# Side-chain replacements in a nanobody against a Nocardia protein

Our target is a putative dehydrogenase from Nocardia, or possibly one domain of it. The site spans helices, loops and a strand, where acidic side chains alternate with hydrophobic ones.

Here is the target: MRAQPTALEWVDWDGCAVDSELAMVRRLGRRLGYVVVSPPEESRLGPVELVRVLDVDAVIVPSPGHLHALTVDLLMHLVDVESV

And here is our starting nanobody: QVQLVESGGALVQPGGSLRLSCAASGFTVSSYTMRWYRQAPGKEREWVAAIHRHRREPTYEDSVKGRFTISRDDARNTVYLQMNSLKPEDTAVYYCAAFGYYYDPSSRNFKNDEHWGQGTQVTVSS

Here is the predicted structure of the unmutated complex.
């Protein structure tokens, strides 16, 4: 059987709106057909390294500004990049 | 400019089969993640299947796994949904959607690109 596709959630983890950002990202993930996964709690890896380690199909962010442009360019070669 | 046109929807009996087509113009389907959705009356639109622009296998919602197959014909710029073993609960308007993104030079950032067809009706009824 084919596995459900997964998406890495990437929010401003140090900001004051983490819960609302996660809710937006998780809603988009459901709309697009992904199981949404979080970075491991103690991880210091950035999103490019995490998509490789976690073998996800996408990265989902609350807005395009959550990712630096160079990071987006690298991610585009590996996974889908989605924003709310 | 960008256009998605679904076709192939019909009335069929339970256990029957249908093949839906989604013809695209204004972009190349292999450059986008292409998805099928469906919407039954009075319900929210739900995801059914995806064929990703990266080289991963197609993906499916649990209730259609093993019965539906999404495929892509790059030469015809068309995406298909082969639906077998149809059930009355598969009755819905089926939509094709294209998901991609591009850089926006004015904001120096990426933007998501999302396009939808008008839908094709599938009715499974005895």
């Amino acid at each position: 059987m084919r596995a459900q596709p997964t998406a890495l959630e990437w929010v401003d983890w140090d900001g004051c709106a983490v819960d609302s950002e996660l809710a937006m990202v998780r809603r988009l993930g459901r709309r697009l057909g992904y199981v949404v996964v979080s970075p491991p709690e103690e991880s210091r890896l950035g999103p490019v390294e995490l998509v490789r380690v976690l073998d996800v199909d996408a990265v989902i962010v609350p807005s395009p500004g959550h990712l630096h442009a160079l990071t987006v360019d690298l991610l585009m070669h590996l996974v889908d990049v989605e924003s709310v | 400019q960008v256009q998605l046109v679904e076709s192939g929807g019909a009335l069929v009996q339970p256990g029957g089969s249908l093949r839906l087509s989604c013809a695209a113009s204004g972009f190349t389907v292999s450059s986008y993640t292409m998805r099928w959705y469906r919407q039954a009356p009075g319900k929210e639109r739900e995801w059914v299947a995806a064929i990703h622009r990266h080289r991963r296998e197609p993906t499916y919602e649990d209730s259609v796994k093993g019965r539906f197959t999404i495929s892509r014909d790059d030469a015809r710029n068309t995406v298909y949904l082969q639906m077998n073993s149809l059930k009355p609960e598969d009755t819905a308007v089926y939509y094709c959607a294209a998901f991609g993104y591009y850089y926006d030079p004015s904001s120096r950032n990426f933007k998501n690109d999302e396009h939808w067809g008008q839908g094709t009706q599938v009715t499974v009824s005895s």

Every structure and change in binding you will meet is computed, and none is measured in the lab. Numbering runs sequentially along each chain, without an antibody scheme. Replaced residues always belong to the nanobody, and the partners they touch to the target. Each trial modifies the baseline, our best design so far.

## Arg56Gly and Tyr101Leu

Arg56, in the CDR2 loop, forms a salt bridge with target Asp57, while Tyr101, in CDR3, rests against Met76 and Val81. With both replaced, predicted binding improves, and this becomes the baseline. Gly56 has no steady partner, Leu101 keeps Val81, and the nanobody's Arg53 gains hydrogen bonds to the target backbone. The loops may settle better, though we cannot credit either replacement alone.

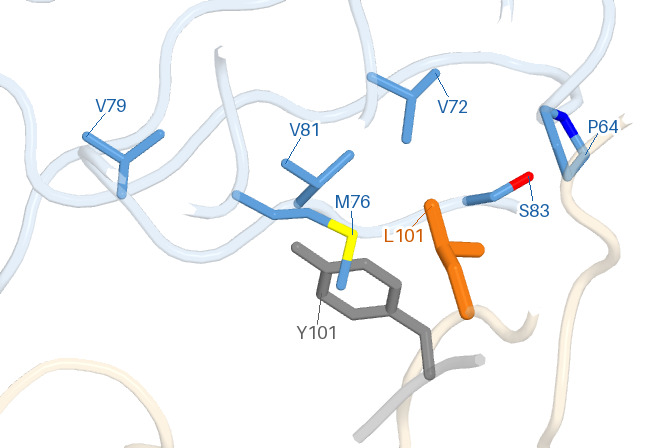
Tyr101Leu near Met76 and Val81, with the old side chain gray, the new one orange and target residues blue. These views use one predicted model apiece and draw its polar contacts as dashes; the description keeps to bonds found in a majority of the models.

## Arg53Tyr and Asn112Thr

Arg53, in CDR2, pairs with target Asp80 and hydrogen-bonds to the backbone of Met76 and Val79. Asn112, in CDR3, bonds to the backbone of Ser83 and Val84. The resulting nanobody is a looser predicted binder than the baseline. It cannot be placed reliably, so its new contacts are unknown.

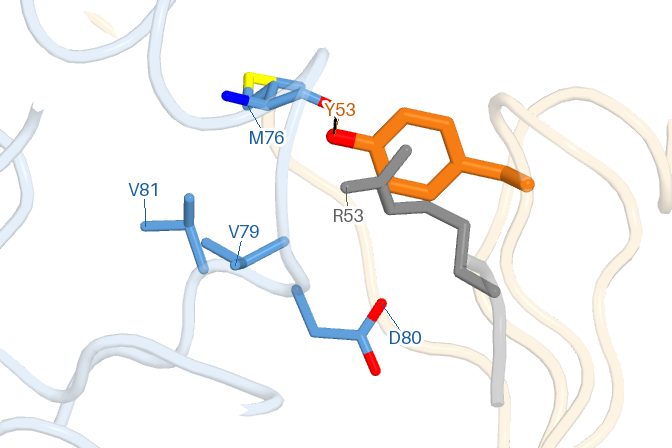
Arg53Tyr near target Met76, Val79 and Asp80.

## His52Arg and Phe99Asn

His52, in CDR2, touches target Tyr34 and Asp80; Phe99, in CDR3, lies against Arg31 and Leu32. For this variant, computed affinity declines. Arg52 forms salt bridges with Asp57 and Asp80, but Asn99 only grazes the target and the nanobody's Arg53 loses some contacts. Perhaps the added charge unsettles its neighbor.

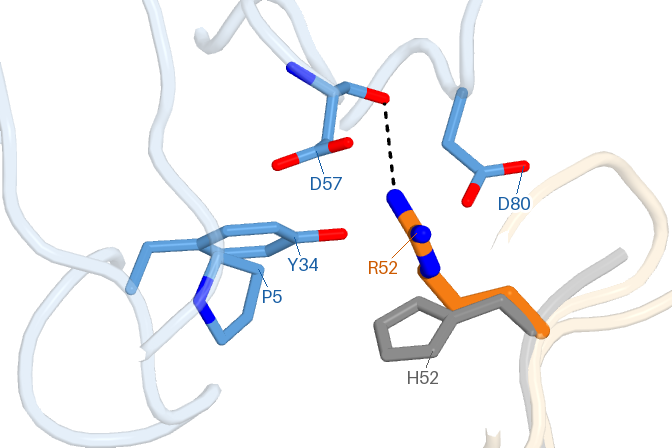
His52Arg near target Tyr34, Asp57 and Asp80.

## Phe99Thr

Now Phe99 changes alone, removing its ring from beside target Arg31 and Leu32. Predicted binding improves, and we carry threonine forward. It hydrogen-bonds to target Glu82, suggesting that this position benefits from engaging the acid.

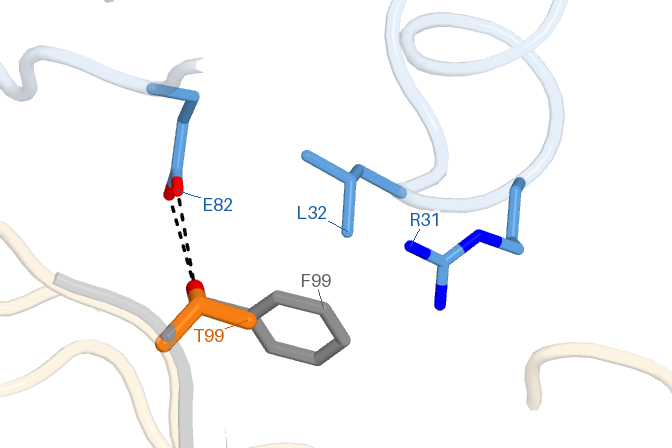
Phe99Thr near target Arg31, Leu32 and Glu82.

## His54Met and Thr99Lys

His54, in CDR2, bonds to the backbone of target His77 and Leu78, and Thr99 bonds to Glu82. This pair gives a tighter modelled binder and our next baseline. Met54 lies along His77, Val79 and Asp80. Lys99 forms a salt bridge with Glu82, bonds to the Ser83 backbone and touches Leu28 and Leu32. Lysine's hydrocarbon stem and charged tip plausibly suit that mixed surface, although either replacement could supply the gain.

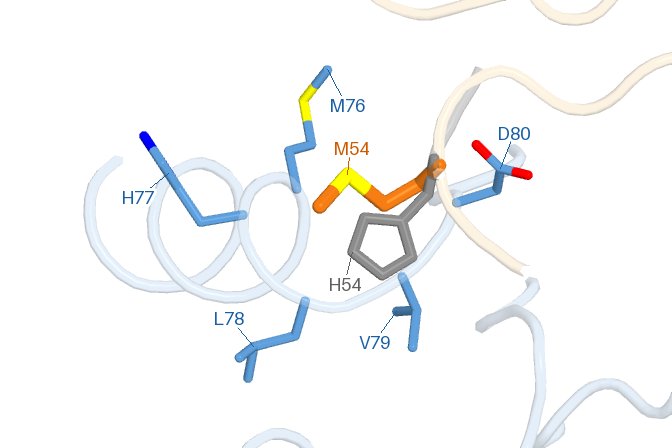
His54Met beside target residues Met76 through Asp80.

## Leu101Met

Leu101 sits against target Met76 and Val81. With methionine, expected affinity declines. The new side chain keeps Val81 but trades Met76 for Pro64, so branched leucine may fit this patch better.

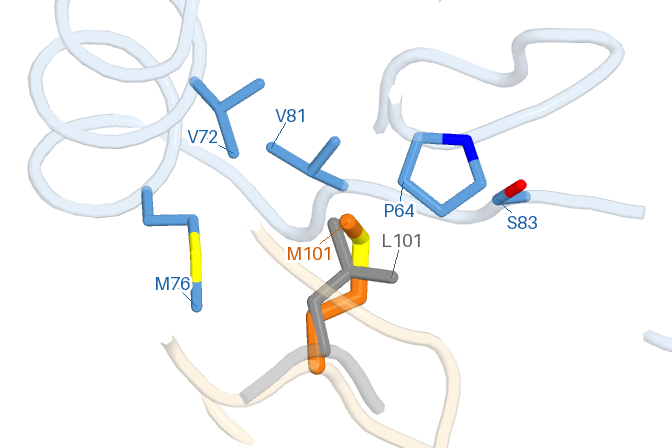
Leu101Met near target Pro64, Met76 and Val81.

## His52Leu

His52 now leans on target Tyr34. When leucine takes its place, predicted binding worsens sharply. Leu52 keeps Tyr34 and adds Asp57, while the nanobody's Met54 loses its packing against Asp80. These modest shifts don't explain so large a loss.

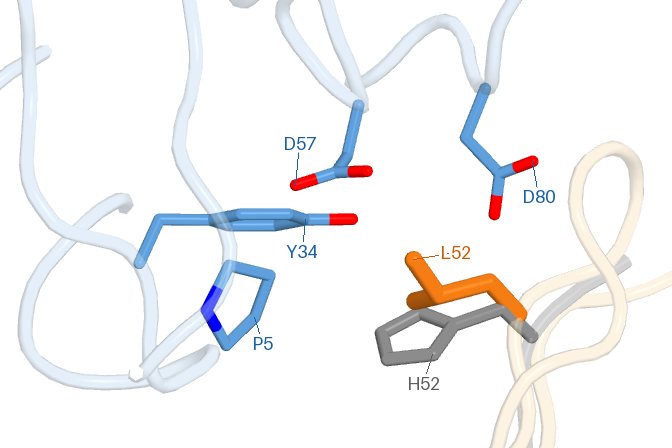
His52Leu near target Tyr34, Asp57 and Asp80.

## Thr33Ala and His52Ile

Thr33, in CDR1, brushes target Asp80 and Glu82, and His52 meets Tyr34. The variant is predicted to bind about as tightly as the baseline, which we retain. Ala33 stays peripheral, and Ile52 touches Pro5, Tyr34 and Asp80. That packing may offset the loss of the salt bridge from the nanobody's Arg53.

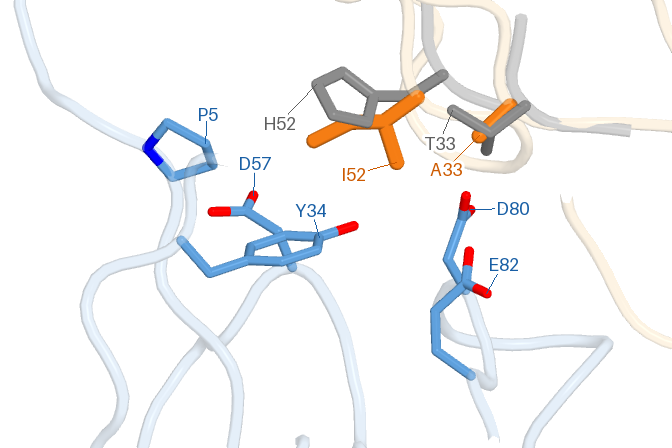
His52Ile and Thr33Ala near target Pro5, Tyr34, Asp80 and Glu82.

## Arg53Asn

Arg53 holds target Asp80 and the backbone of Met76 and Val79. For the asparagine variant, computed affinity falls steeply. Asn53 hardly reaches Asp80, and the nanobody's Met54 and Leu101 lose contacts too. Arginine's length and charge probably secure this whole region.

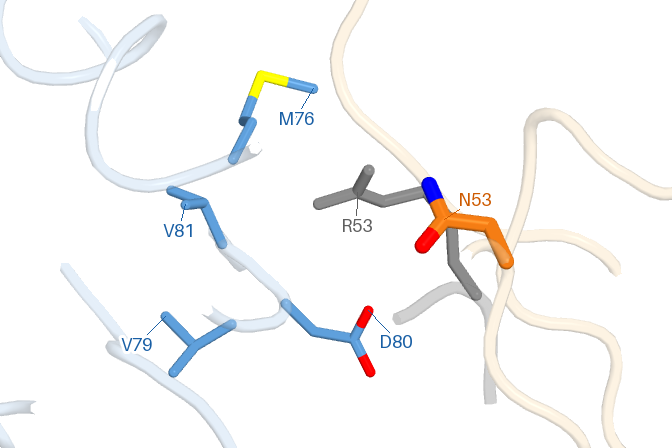
Arg53Asn near target Met76, Val79 and Asp80.

## Gly56Arg

Gly56 has no lasting target contact, and this replacement restores the starting arginine. Predicted binding improves, so the baseline takes it. Arg56 finds no steady partner either, and the nanobody's Arg55 lets go of target Asp55 and Val56. The contacts leave this gain unexplained.

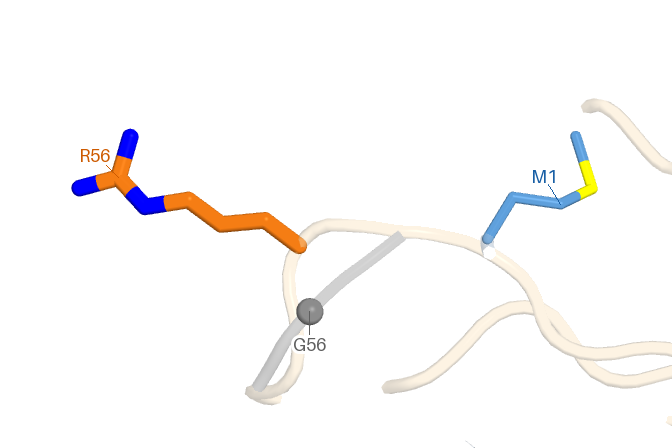
Gly56Arg with target Met1.

## Arg53Ala and Phe110Ile

Arg53 pairs with target Asp80, while Phe110, in CDR3, covers the helical residues Ala69, Val72, Asp73 and Met76. Replacing both gives a far looser predicted binder. No dependable binding arrangement emerges, perhaps because two well-connected side chains shrink at once.

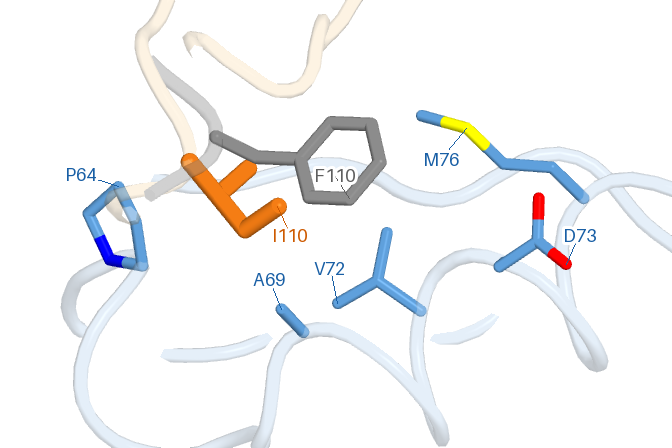
Phe110Ile near target Ala69, Val72, Asp73 and Met76.

## Phe110Tyr and Lys111Arg

Phe110 lies on that same helix, and its neighbor Lys111 skims target Pro64. Here, modelled affinity holds about steady, and the baseline stays. Tyr110 hydrogen-bonds to Asp73 but leaves Met76, while Arg111 remains marginal. Keeping an aromatic ring seems to preserve most of the fit.

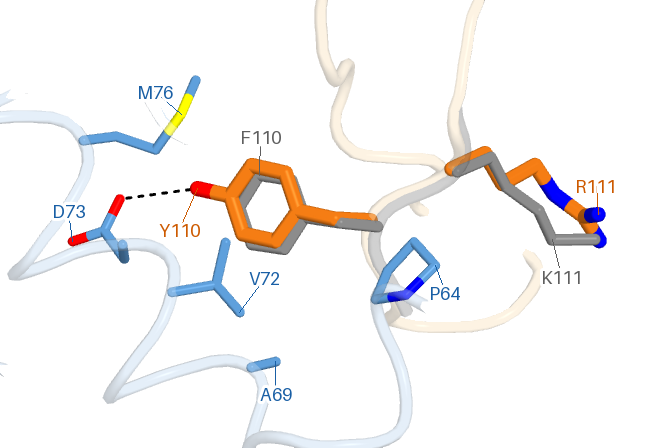
Phe110Tyr and Lys111Arg near target Pro64, Val72 and Asp73.

## Leu101Trp and Phe110Lys

Leu101 and Phe110 share target Met76 and touch Val81 and Val72, respectively. With these replacements, predicted binding worsens greatly. The complex is too uncertain to read, but extra bulk and a new charge could each disturb this largely hydrophobic patch.

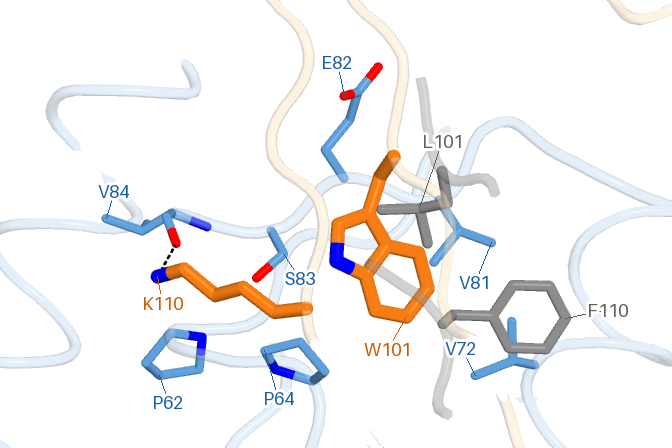
Leu101Trp and Phe110Lys near target Pro64, Val72 and Val81.

## His52Leu and Phe110Tyr

His52 rests on target Tyr34, and Phe110 on the helix around Val72. This combination is computed to be a much looser binder. Both new residues keep those contacts, and Tyr110 adds a bond to Asp73. The contacts offer no explanation, but His52Leu was similarly costly alone, making it the likelier cause.

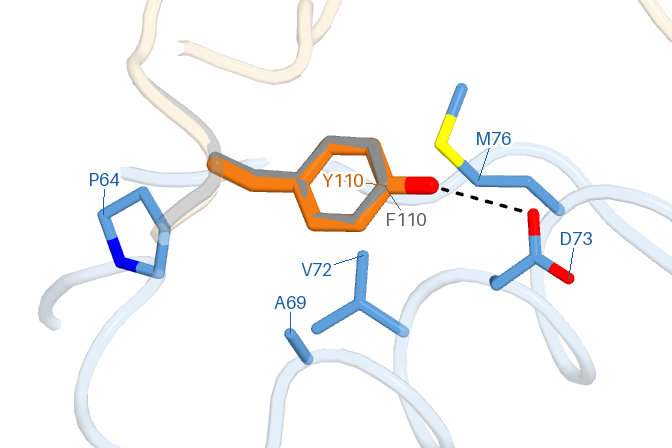
Phe110Tyr near target Ala69, Val72, Asp73 and Met76.

## Asn112Met

Asn112 sits against target Ser83. For the methionine variant, predicted affinity declines. Met112 still touches Ser83, but the nanobody's Lys99 and Glu114 lose their salt bridges to Glu82 and Arg31. The longer side chain may nudge CDR3 out of position.

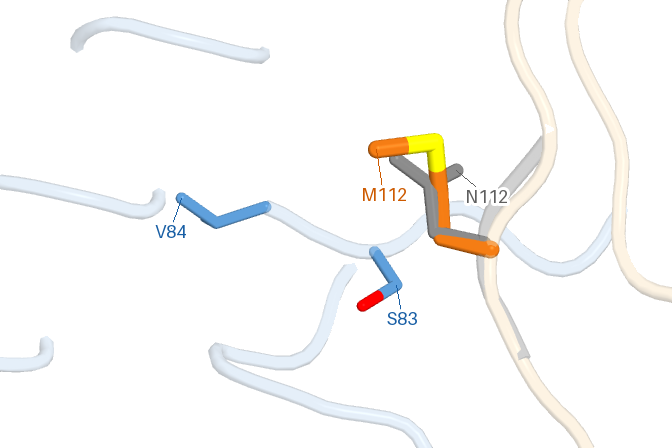
Asn112Met near target Ser83 and Val84.

## Arg53Asn and Arg55Lys

These CDR2 arginines pair with target Asp80 and Asp57, respectively. When both change, modelled binding worsens markedly. Asn53 scarcely meets Asp80, and Lys55 has no stable partner, although the nanobody's Arg56 picks up Asp57. Given its earlier result, Arg53Asn could account for the loss.

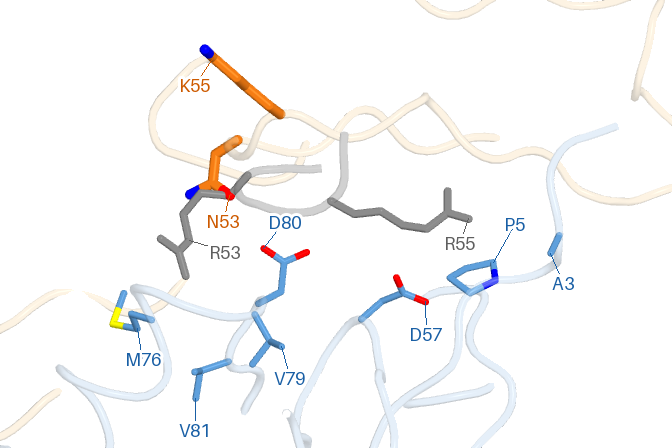
Arg53Asn and Arg55Lys near target Asp57, Met76 and Asp80.

## Leu101Ile and Phe110Ser

Leu101 contacts target Met76 and Val81, while Phe110 spans the helix from Ala69 to Met76. The result is a far looser predicted binder. Ile101 keeps both partners and adds Pro64, whereas Ser110 makes only glancing contact. Lost ring packing is a plausible cause, though it is not isolated here.

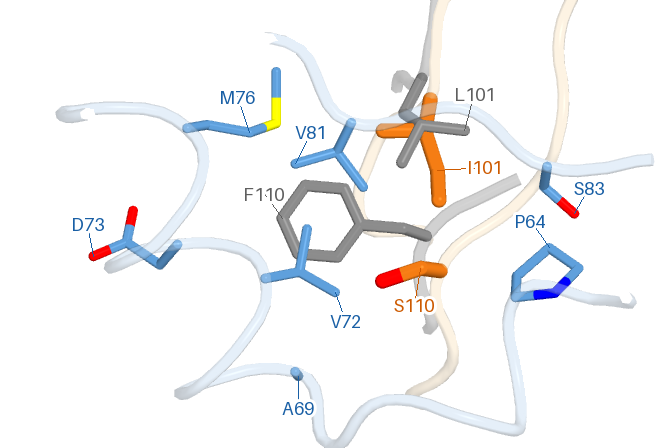
Leu101Ile and Phe110Ser near target Pro64, Val72, Met76 and Val81.

## Arg53Asn and Leu101Ile

Arg53 engages target Met76, Val79 and Asp80, and Leu101 meets Met76 and Val81. For this pair, expected affinity drops sharply. Asn53 again falls short of a firm contact, and Ile101 shifts from Met76 toward Glu82. The missing arginine probably matters most, as its single replacement suggests.

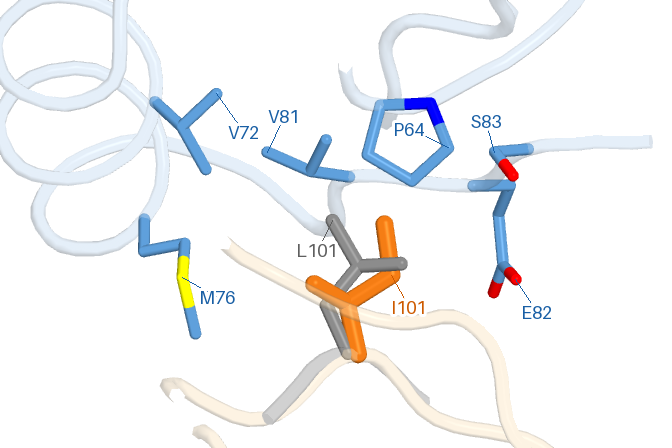
Leu101Ile near target Met76, Val81 and Glu82.

## Met54His and Phe110Tyr

Met54 lies along target His77 through Asp80, and Phe110 covers the helix around Val72. With both replaced, predicted binding worsens. His54 bonds to the backbone of His77 and Leu78, and Tyr110 to Asp73, but the nanobody's Leu101 loses Met76. Since tyrosine was tolerated alongside Lys111Arg, we might suspect the loss of methionine's packing.

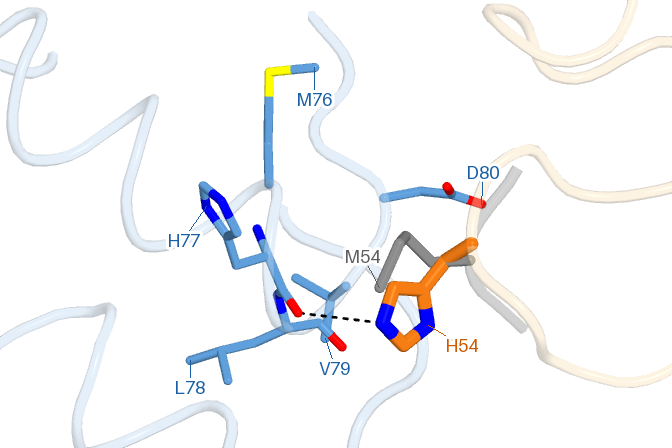
Met54His beside target residues Met76 through Asp80.

## What this target wants

The best design is the baseline left by Gly56Arg. It differs from the start by His54Met, Phe99Lys and Tyr101Leu, and is predicted to bind far better, with a confidently modelled interface.

Here is its sequence: QVQLVESGGALVQPGGSLRLSCAASGFTVSSYTMRWYRQAPGKEREWVAAIHRMRREPTYEDSVKGRFTISRDDARNTVYLQMNSLKPEDTAVYYCAAKGLYYDPSSRNFKNDEHWGQGTQVTVSS

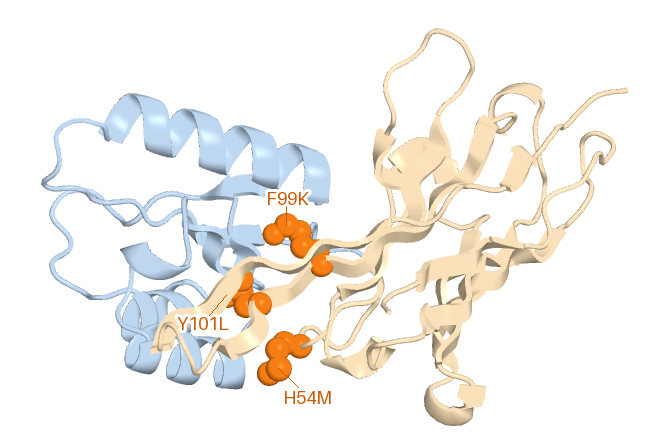
The whole final complex, with the target pale blue, the nanobody pale orange, and His54Met, Phe99Lys and Tyr101Leu as orange spheres.

The predictions favor long, positive side chains that reach the target's acids. The clearest case is the nanobody's Arg53 at Asp80, joined by Lys99 at Glu82 and Arg55 at Asp57. Alongside these, they favor hydrophobic packing: Met54 along target His77 to Asp80, Leu101 against Met76 and Val81, and an aromatic ring at 110 on the helix. The evidence for Met54, Arg55, Lys99 and that ring comes only from paired replacements.

Around this core, they favor keeping the nanobody's His52, Arg56 and Asn112. Its Arg35, Tyr37, Trp47 and Glu114, never varied, cover target Arg31 to Gly33.

In the binder, the predictions argue against shortening Arg53, against leucine at 52 and methionine at 101 or 112, and probably against a nonaromatic residue at 110. They also caution against trading good packing for extra polar contacts, since several variants gain hydrogen bonds or salt bridges and still lose predicted affinity.